Replacements in a two-helix minibinder against a VapC family toxin, followed from the contacts around one tryptophan

A tryptophan dominated the site studied here: a large, flat aromatic side chain on the toxin, touched by residues from both helices of the binder. The target was a type II toxin-antitoxin system VapC family toxin from an Alphaproteobacteria bacterium, and the sequence used may be one domain of it. VapC toxins are generally ribonucleases. The binder was a 65-residue minibinder. Nothing was measured at the bench: the structures were computed, and each effect was called from a structure prediction model's own score for the interface.

Target sequence: MRLLIDSHAFLWWSEASAALGATARTAIANPTSEILVSVAGLWELTIKQSLGRLSLPDDLEVMMANQGFSVLPITFVHLRQLGTLPRRNHRDPFDRMMIAQALAEGIPIATGDPIFAAYGVQIIW

Starting design, the first parent sequence: SEEIEEIVEELREAFENMLESALEMIEEVDENGGDEEEIRELEKRIKRLNEAPFDLMEAVKKARQ

The two are predicted to dock like this:
Amino acid sequence: MRLLIDSHAFLWWSEASAALGATARTAIANPTSEILVSVAGLWELTIKQSLGRLSLPDDLEVMMANQGFSVLPITFVHLRQLGTLPRRNHRDPFDRMMIAQALAEGIPIATGDPIFAAYGVQIIW
Amino acid sequence: SEEIEEIVEELREAFENMLESALEMIEEVDENGGDEEEIRELEKRIKRLNEAPFDLMEAVKKARQ
């Protein structure tokens, strides 16, 4: 199963936090899962790291590779999908990009944020 | 502190502006047929979107020594 994970899910997985949803934890731990970390999520994480609000591994790319996680880059197709999203009062550009990526790829996302389901994205939590 | 939170907001806005700029270029390409220069510029912006978080991580490492 290809599974996109959001910034909080990634962080909580890396910290072994109980805040990570049980279904999401099972899916991420499954060795047959292809876990995708969006570049949009990495933007959000690195901004928070620069604040000292969280600690990321010194070599995030190596840590992701060791766990078998892949980076999902932002593509032309994902941006076209983003352009189709309603322009309501959704203020989080990182979430908007990840919504577009999940829709374009036809994959679920591991997130505790219900806004993704409001756009028709399947949530695993 | 307040200074750090301003930097975060600036970086968040930069990401949003880069997305909106790329979307505007895609609409122009779709409506008018993009010439080679416009397509190349769009590809460059997408490349920067994908590279920026890693560049930020490296800059933070250098600042902390």

The tryptophan is Trp43 of the target. In the starting design, Phe15 and Met18 of binder helix 1 and Ala52 and Pro53 of helix 2 packed against it. Around it lay a largely nonpolar surface. Target Ile47 and Leu51 met binder Ile4, Val8 and Leu11; target Pro93, Phe94 and Met97 met the Phe15 region; and target Phe76, Leu79 and Leu82 met Leu19, Leu23, Ile26 and Ile46. Charge sat mostly at the rim, where binder Asp30 paired with target Arg80 and binder Glu5 with target Arg53. Each mutant below was compared with the parent sequence of its moment, which changed only when a mutant was adopted.

The first mutant carried Phe15→His and Ser21→Ile in helix 1 and Ile46→Leu in helix 2. It was predicted to diminish binding severely, and the parent sequence was kept. Phe15 had packed on target Ala40, Trp43, Ile74, Pro93, Phe94 and Met97; His15 kept only Trp43 and Phe94, with a hydrogen bond to Trp43. Residue 21 had no steady contact before or after, and Leu46 moved from Phe76 and Leu79 towards Ile74, Thr75 and Phe76. A smaller, more polar ring probably filled the nonpolar pocket poorly, but the three replacements could not be separated here.

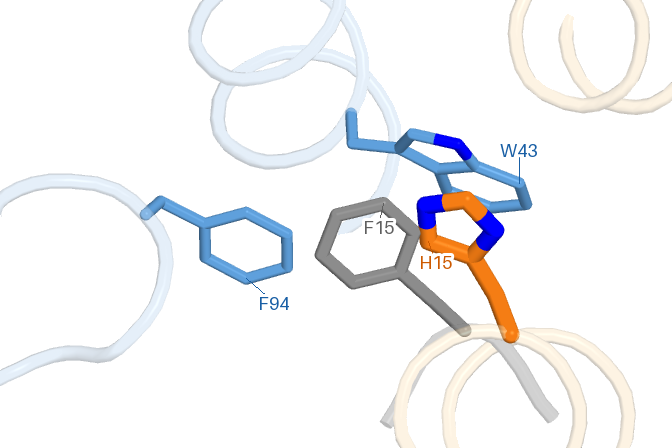
Close-up of Phe15→His, with the old binder laid onto the new pose; the old side chain is gray, the new one orange, and target residues Trp43 and Phe94 are blue. Dashes in these pictures mark polar contacts in a single prediction; the description keeps to bonds found in a majority of the models.

The next mutant tested Asn50→Asp in helix 2. It was expected to bind about as well as the parent sequence, which stayed in place. Asn50 had packed on target Pro73 and Ile74 and hydrogen-bonded to the backbone of Ile74, and Asp50 did all of this too. The likely reason for the tolerance is that both side chains are small, polar and able to form that bond.

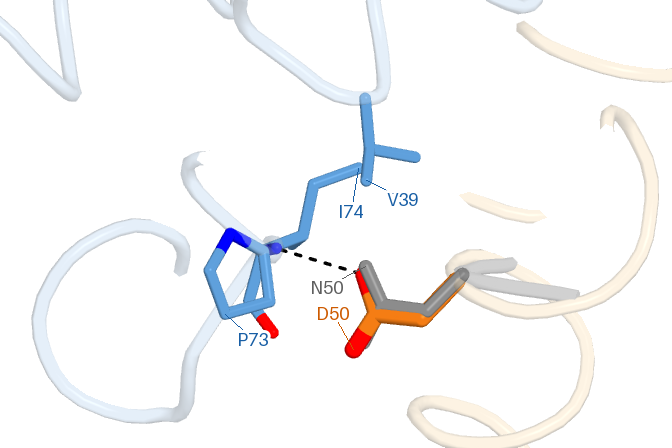
Close-up of Asn50→Asp, with target residues Val39, Pro73 and Ile74.

Three replacements then came together: Leu19→Met and Met25→Ala in helix 1, and Phe54→Tyr in helix 2. This mutant outperformed its parent in silico and became the new parent sequence, so Met19, Ala25 and Tyr54 were carried forward. Met19 held target Leu82 and Met97 and added Pro93. Residue 25 had no steady contact in either version, and Tyr54 stayed on target Leu42 and Glu61. Binder Arg12 also gained a salt bridge with target Asp92. The flexible methionine may have suited this nonpolar patch, but no single replacement can be credited.

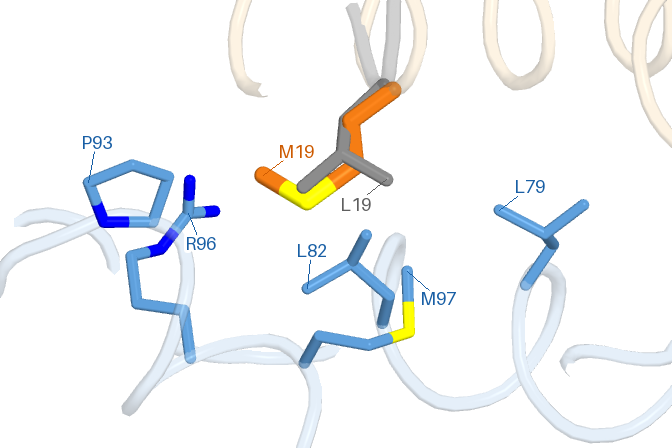
Close-up of Leu19→Met, with target residues Leu79, Leu82, Pro93, Arg96 and Met97.

Ile26→Glu, in helix 1, was tried on the new parent sequence. The replacement was predicted to be harmless, with no real gain, and was not carried forward. Ile26 had packed on target Phe76, Leu79 and Arg80. Glu26 gave up Phe76 but formed a salt bridge with Arg80. An attraction between opposite charges plausibly paid for the lost nonpolar contact.

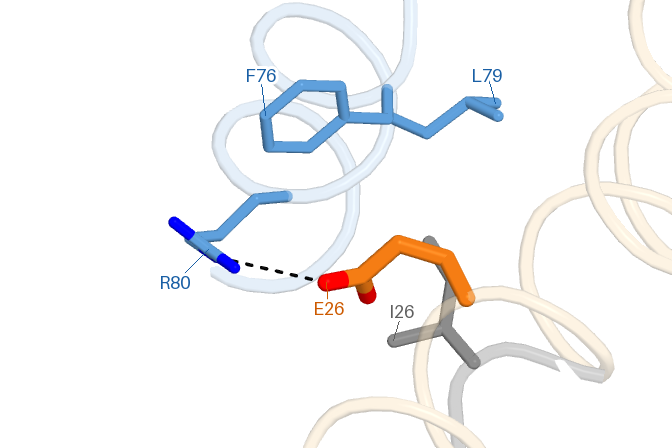
Close-up of Ile26→Glu, with target residues Phe76, Leu79 and Arg80.

Another mutant joined Phe15→His to Ala52→Gly and Pro53→Val in helix 2. It was computed to be strongly unfavorable, and the parent sequence stood. His15 retained only Trp43 of the six target residues Phe15 had touched. Gly52 lost Ala52's packing on Trp43, while Val53 kept Val39 and Trp43 but not Leu42. Binder Ile4 and Val8 also came away from target Leu51. Loss of nonpolar contact is the likely theme, though the share of each replacement was unknown.

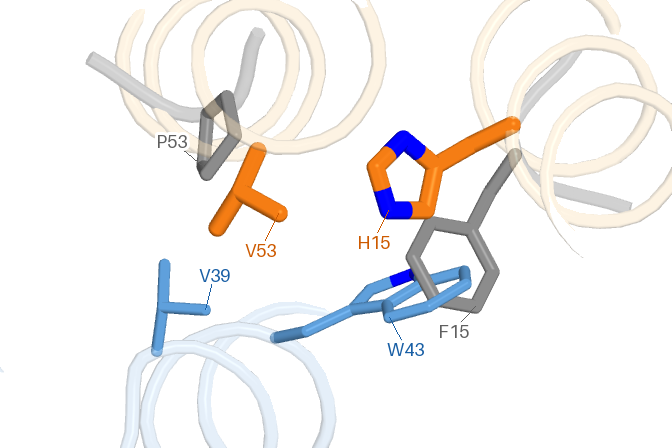
Close-up of Phe15→His and Pro53→Val, with the old binder laid onto the new pose and target residues Val39 and Trp43.

Phe15→Tyr was combined with Leu23→Ile, also in helix 1, and Ile46→Tyr in helix 2. The mutant was expected to be a much weaker binder and was set aside. Tyr15 kept target Trp43, Pro93 and Phe94 but lost Ala40, Ile74 and Met97. Ile23 still packed on Leu82, and Tyr46 kept Phe76 and Leu79 while adding Thr75. The added hydroxyl at position 15 may have been unwelcome among nonpolar neighbors, but the grouping leaves that unproven.

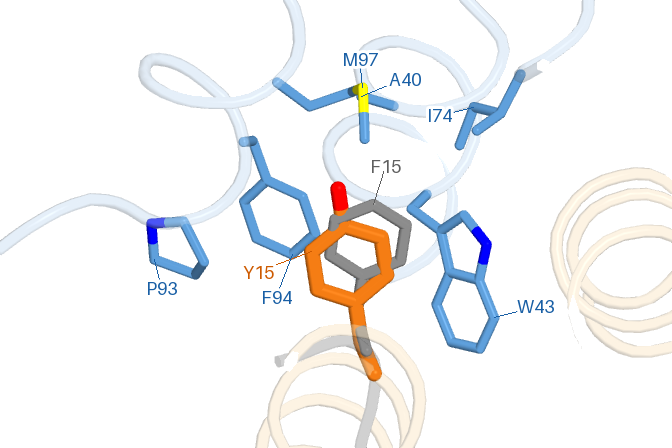
Close-up of Phe15→Tyr, with target residues Ala40, Trp43, Ile74, Pro93, Phe94 and Met97.

Phe15→His was next made alone. By itself the replacement was predicted to be harmful, and Phe15 was retained. Of the target residues Phe15 had packed on, His15 held only Trp43, and binder Arg12 lost its salt bridge with target Asp92. With nothing else altered, the drop belonged to this replacement, probably because histidine is smaller and more polar than phenylalanine.

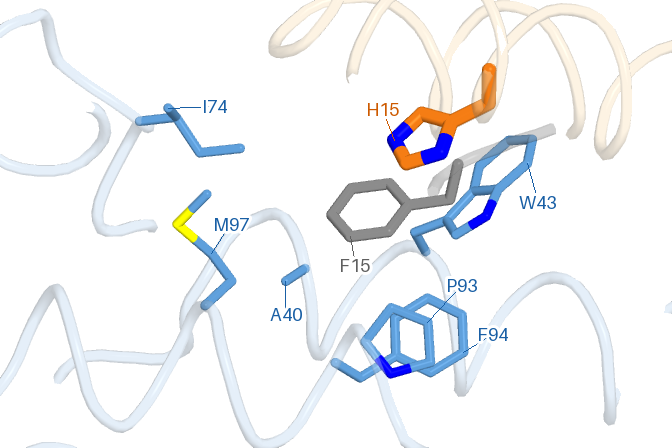
Close-up of Phe15→His made alone, with target residues Ala40, Trp43, Ile74, Pro93, Phe94 and Met97.

Glu5→Gln removed a negative charge near the start of helix 1. Its predicted effect was neutral, and the parent sequence did not change. Glu5 had paired with target Arg53 in the starting design, but in this parent neither Glu5 nor Gln5 made a steady contact, so there was little to lose.

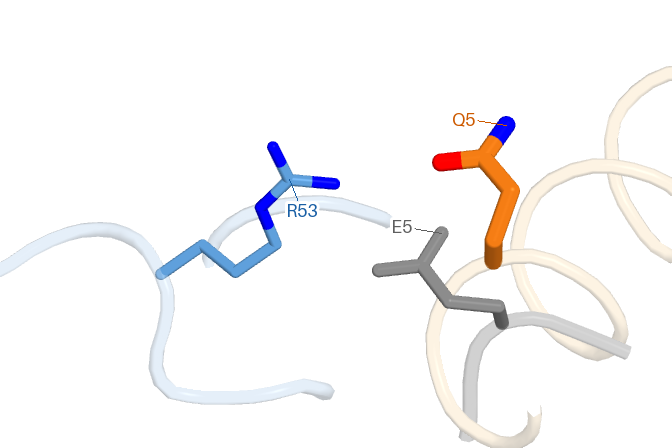
Close-up of Glu5→Gln, with target residue Arg53.

Asn50→Leu put a purely nonpolar side chain where asparagine had met the target's Ile74 backbone. The mutant underperformed badly in silico and was rejected. Its predicted pose was too uncertain for its contacts to be read. Leucine cannot make the side-chain hydrogen bond that Asn50 made, which is a plausible reason for the fall.

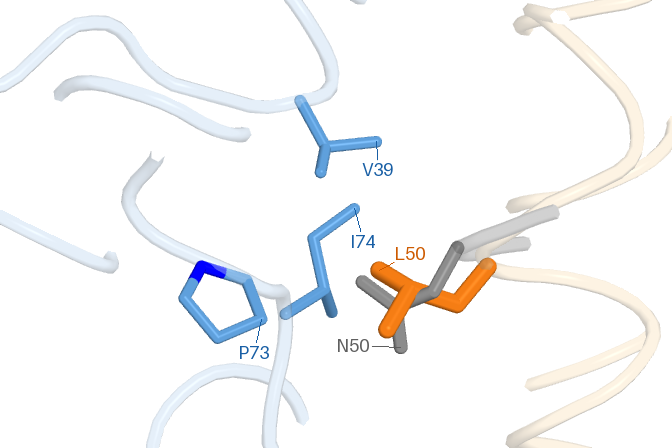
Close-up of Asn50→Leu, with the mutant laid onto the earlier design's pose and target residues Val39, Pro73 and Ile74.

Leu11→Phe enlarged a side chain in the middle of helix 1. It was predicted to diminish binding, and Leu11 stayed. Leu11 had packed on target Ile47 while its backbone hydrogen-bonded to Trp43; Phe11 packed on Trp43 instead, without that bond. Binder Arg12 also lost its salt bridge with target Asp92. The bulkier ring probably fitted less well here, even beside another aromatic.

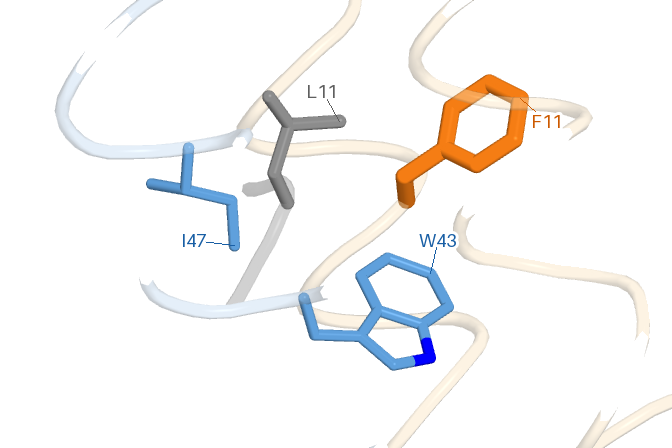
Close-up of Leu11→Phe, with target residues Trp43 and Ile47.

A further helix 1 mutant combined Phe15→His, Ser21→Leu and Leu23→Glu. It was computed to be highly unfavorable and was not adopted. The whole pose shifted. His15 touched only target Pro93, Leu21 gained Leu79, and Glu23 exchanged nonpolar packing on Leu82 for a salt bridge with Arg87. The harm seen with His15 alone probably contributed, but the parts played by Leu21 and Glu23 remained open.

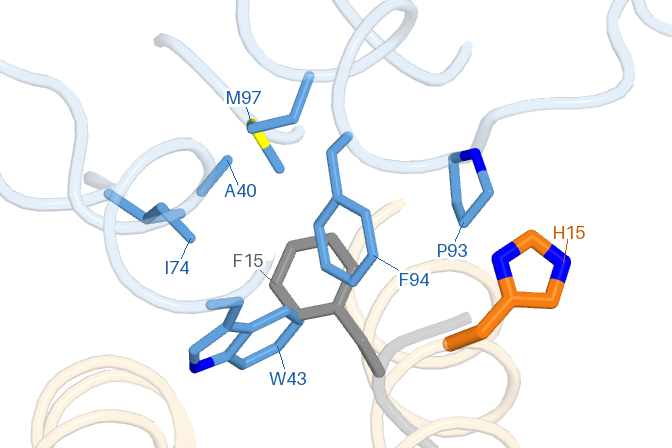
Close-up of Phe15→His in the mutant that also carried Ser21→Leu and Leu23→Glu, with target residues Ala40, Trp43, Ile74, Pro93, Phe94 and Met97.

Glu10→Gln, again in helix 1, was expected to leave binding essentially as it was, and the parent sequence was retained. Neither side chain had a steady contact with the target, which fits the lack of effect.

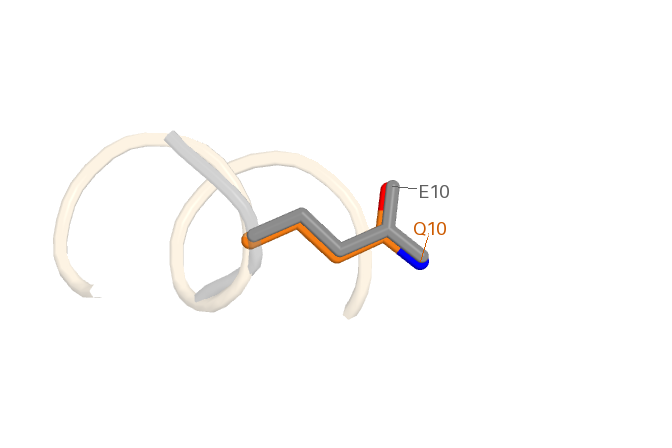
Close-up of Glu10→Gln, with no target residue close enough to be drawn.

Arg64→Lys, near the end of helix 2, was likewise predicted to be harmless and was not carried forward. Arg64 had formed a salt bridge with target Asp58; Lys64 kept the positive charge but made no steady contact. That salt bridge therefore seemed to matter little to the prediction.

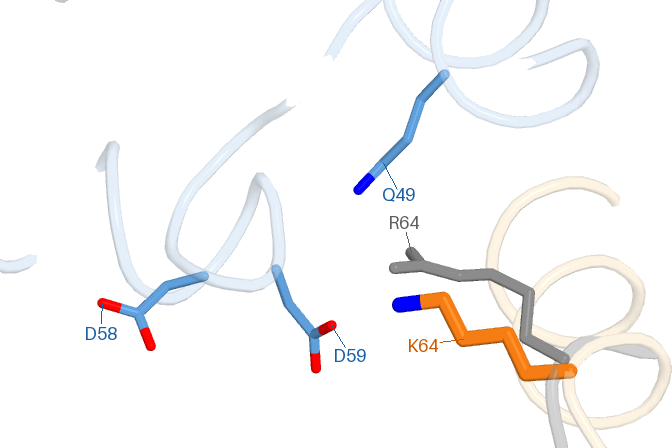
Close-up of Arg64→Lys, with target residues Gln49, Asp58 and Asp59.

Glu16→Tyr and Met18→Val in helix 1 were then joined to Arg64→Tyr in helix 2. The mutant was predicted to be a far weaker binder, and the parent sequence remained. Tyr16 still packed on target Pro93, but Val18 lost Met18's contact with Trp43, and Tyr64 replaced the Asp58 salt bridge with only slight contact at Gln49 and Ser50. Valine's shorter side chain may explain the loss at Trp43, though not necessarily the whole decline.

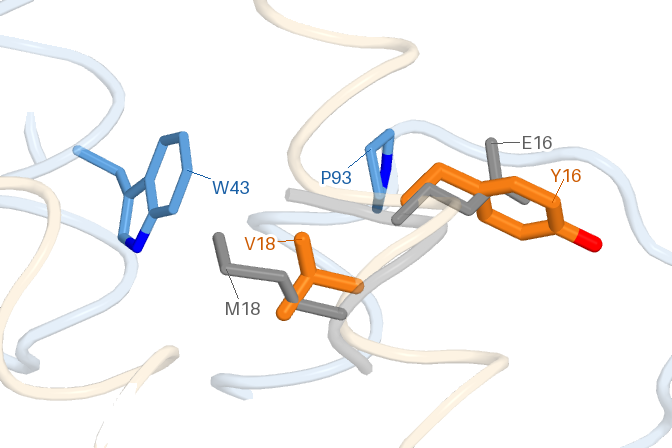
Close-up of Glu16→Tyr and Met18→Val, with target residues Trp43 and Pro93.

The next mutant reversed a charge with Glu5→Lys, lengthened an acid with Asp30→Glu, and removed a hydroxyl with Tyr54→Phe. Together these were predicted to be neither helpful nor harmful, and none was kept. Lys5 made no steady contact, Glu30 preserved the salt bridge with target Arg80, and Phe54 still packed on Leu42 and Glu61. Such well-conserved contacts fit the flat result.

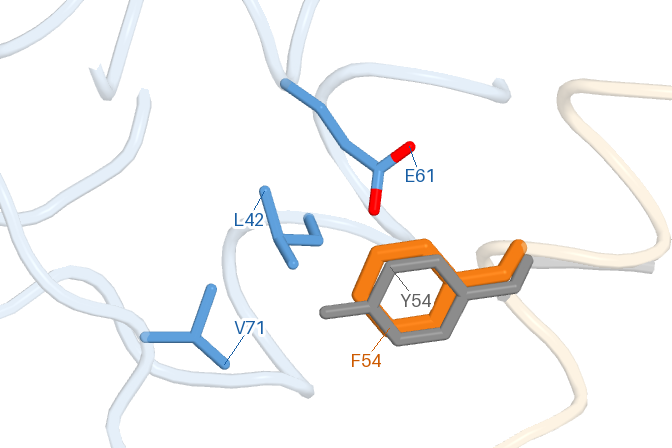
Close-up of Tyr54→Phe, with target residues Leu42, Glu61 and Val71.

Three helix 2 replacements followed: Pro53→Met, Leu56→Met and Arg64→Tyr. The mutant underperformed its parent in silico, which therefore stood. Met53 kept target Val39 and Trp43 and exchanged Leu42 for Ile74; Met56 kept Trp43 but lost Thr46; Tyr64 packed on Ser50 and Leu51. Contacts were rearranged as much as lost, so they do not show which replacement was responsible.

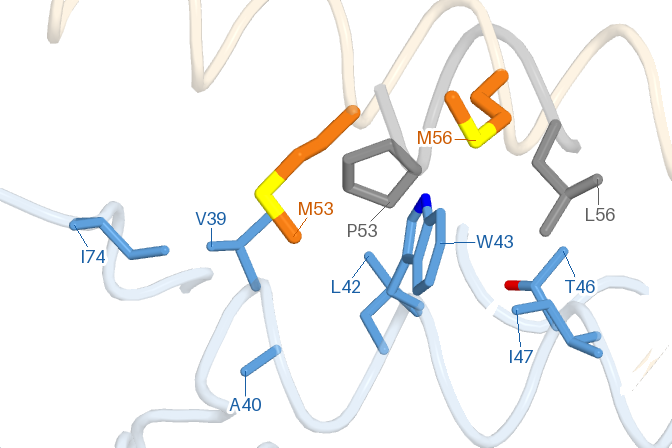
Close-up of Pro53→Met and Leu56→Met, with target residues Val39, Ala40, Leu42, Trp43, Thr46, Ile47 and Ile74.

Pro53→Val was finally made alone. It was predicted to boost binding and was adopted. Val53 still packed on target Leu42 and Trp43, though not Val39, and Tyr54 lost Leu42. Valine is nonpolar, as this surface would favor, but so is proline; the contacts do not explain the gain.

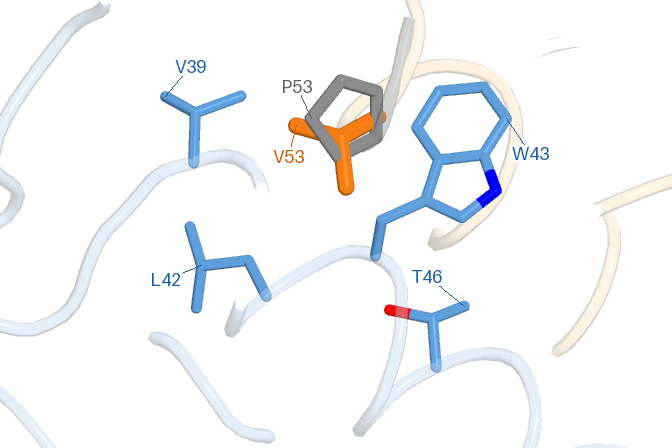
Close-up of Pro53→Val, with target residues Val39, Leu42, Trp43 and Thr46.

That last mutant was the best design overall, and it was predicted to be a far stronger binder than the starting design. It differed from the start by Leu19→Met, Met25→Ala, Pro53→Val and Phe54→Tyr.

Final design: SEEIEEIVEELREAFENMMESALEAIEEVDENGGDEEEIRELEKRIKRLNEAVYDLMEAVKKARQ

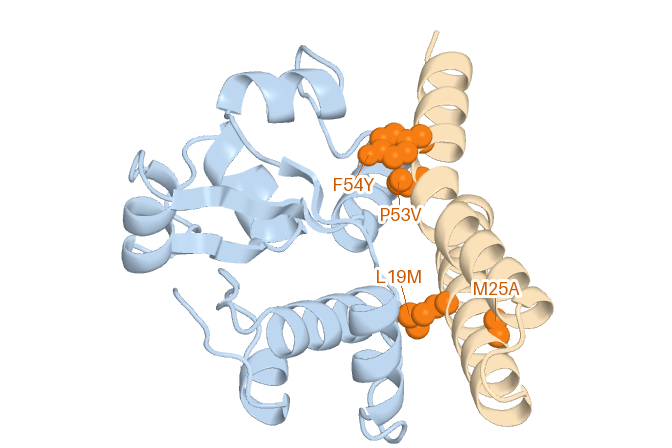
The whole final complex, with the target pale blue, the binder pale orange, and the side chains that differ from the start shown as orange spheres.

Taken together, the predictions favored a binder that surrounded target Trp43 with well-fitted nonpolar side chains. Position 15 was the clearest case: it called for phenylalanine, since histidine alone was harmful and tyrosine appeared only in a much weaker combination. Position 11 favored leucine over the bulkier phenylalanine. Position 53 favored valine over proline, while methionine there was seen only within an unfavorable group. Methionine at position 19 belonged to a successful group, so its own value remained likely rather than shown. Position 50 needed a small polar side chain able to hydrogen-bond to the backbone of target Ile74; asparagine and aspartate both served, and leucine was to be avoided. Near target Arg80, an acid at position 30 kept its salt bridge at either length, and position 26 accepted isoleucine or glutamate. Positions 5 and 10, which lacked steady contacts, tolerated loss of charge, and position 64 tolerated lysine. The predictions thus advised against polar replacements at the Phe15 pocket and against giving up the polar contact at position 50. Whether any of these designs binds in reality remained unknown.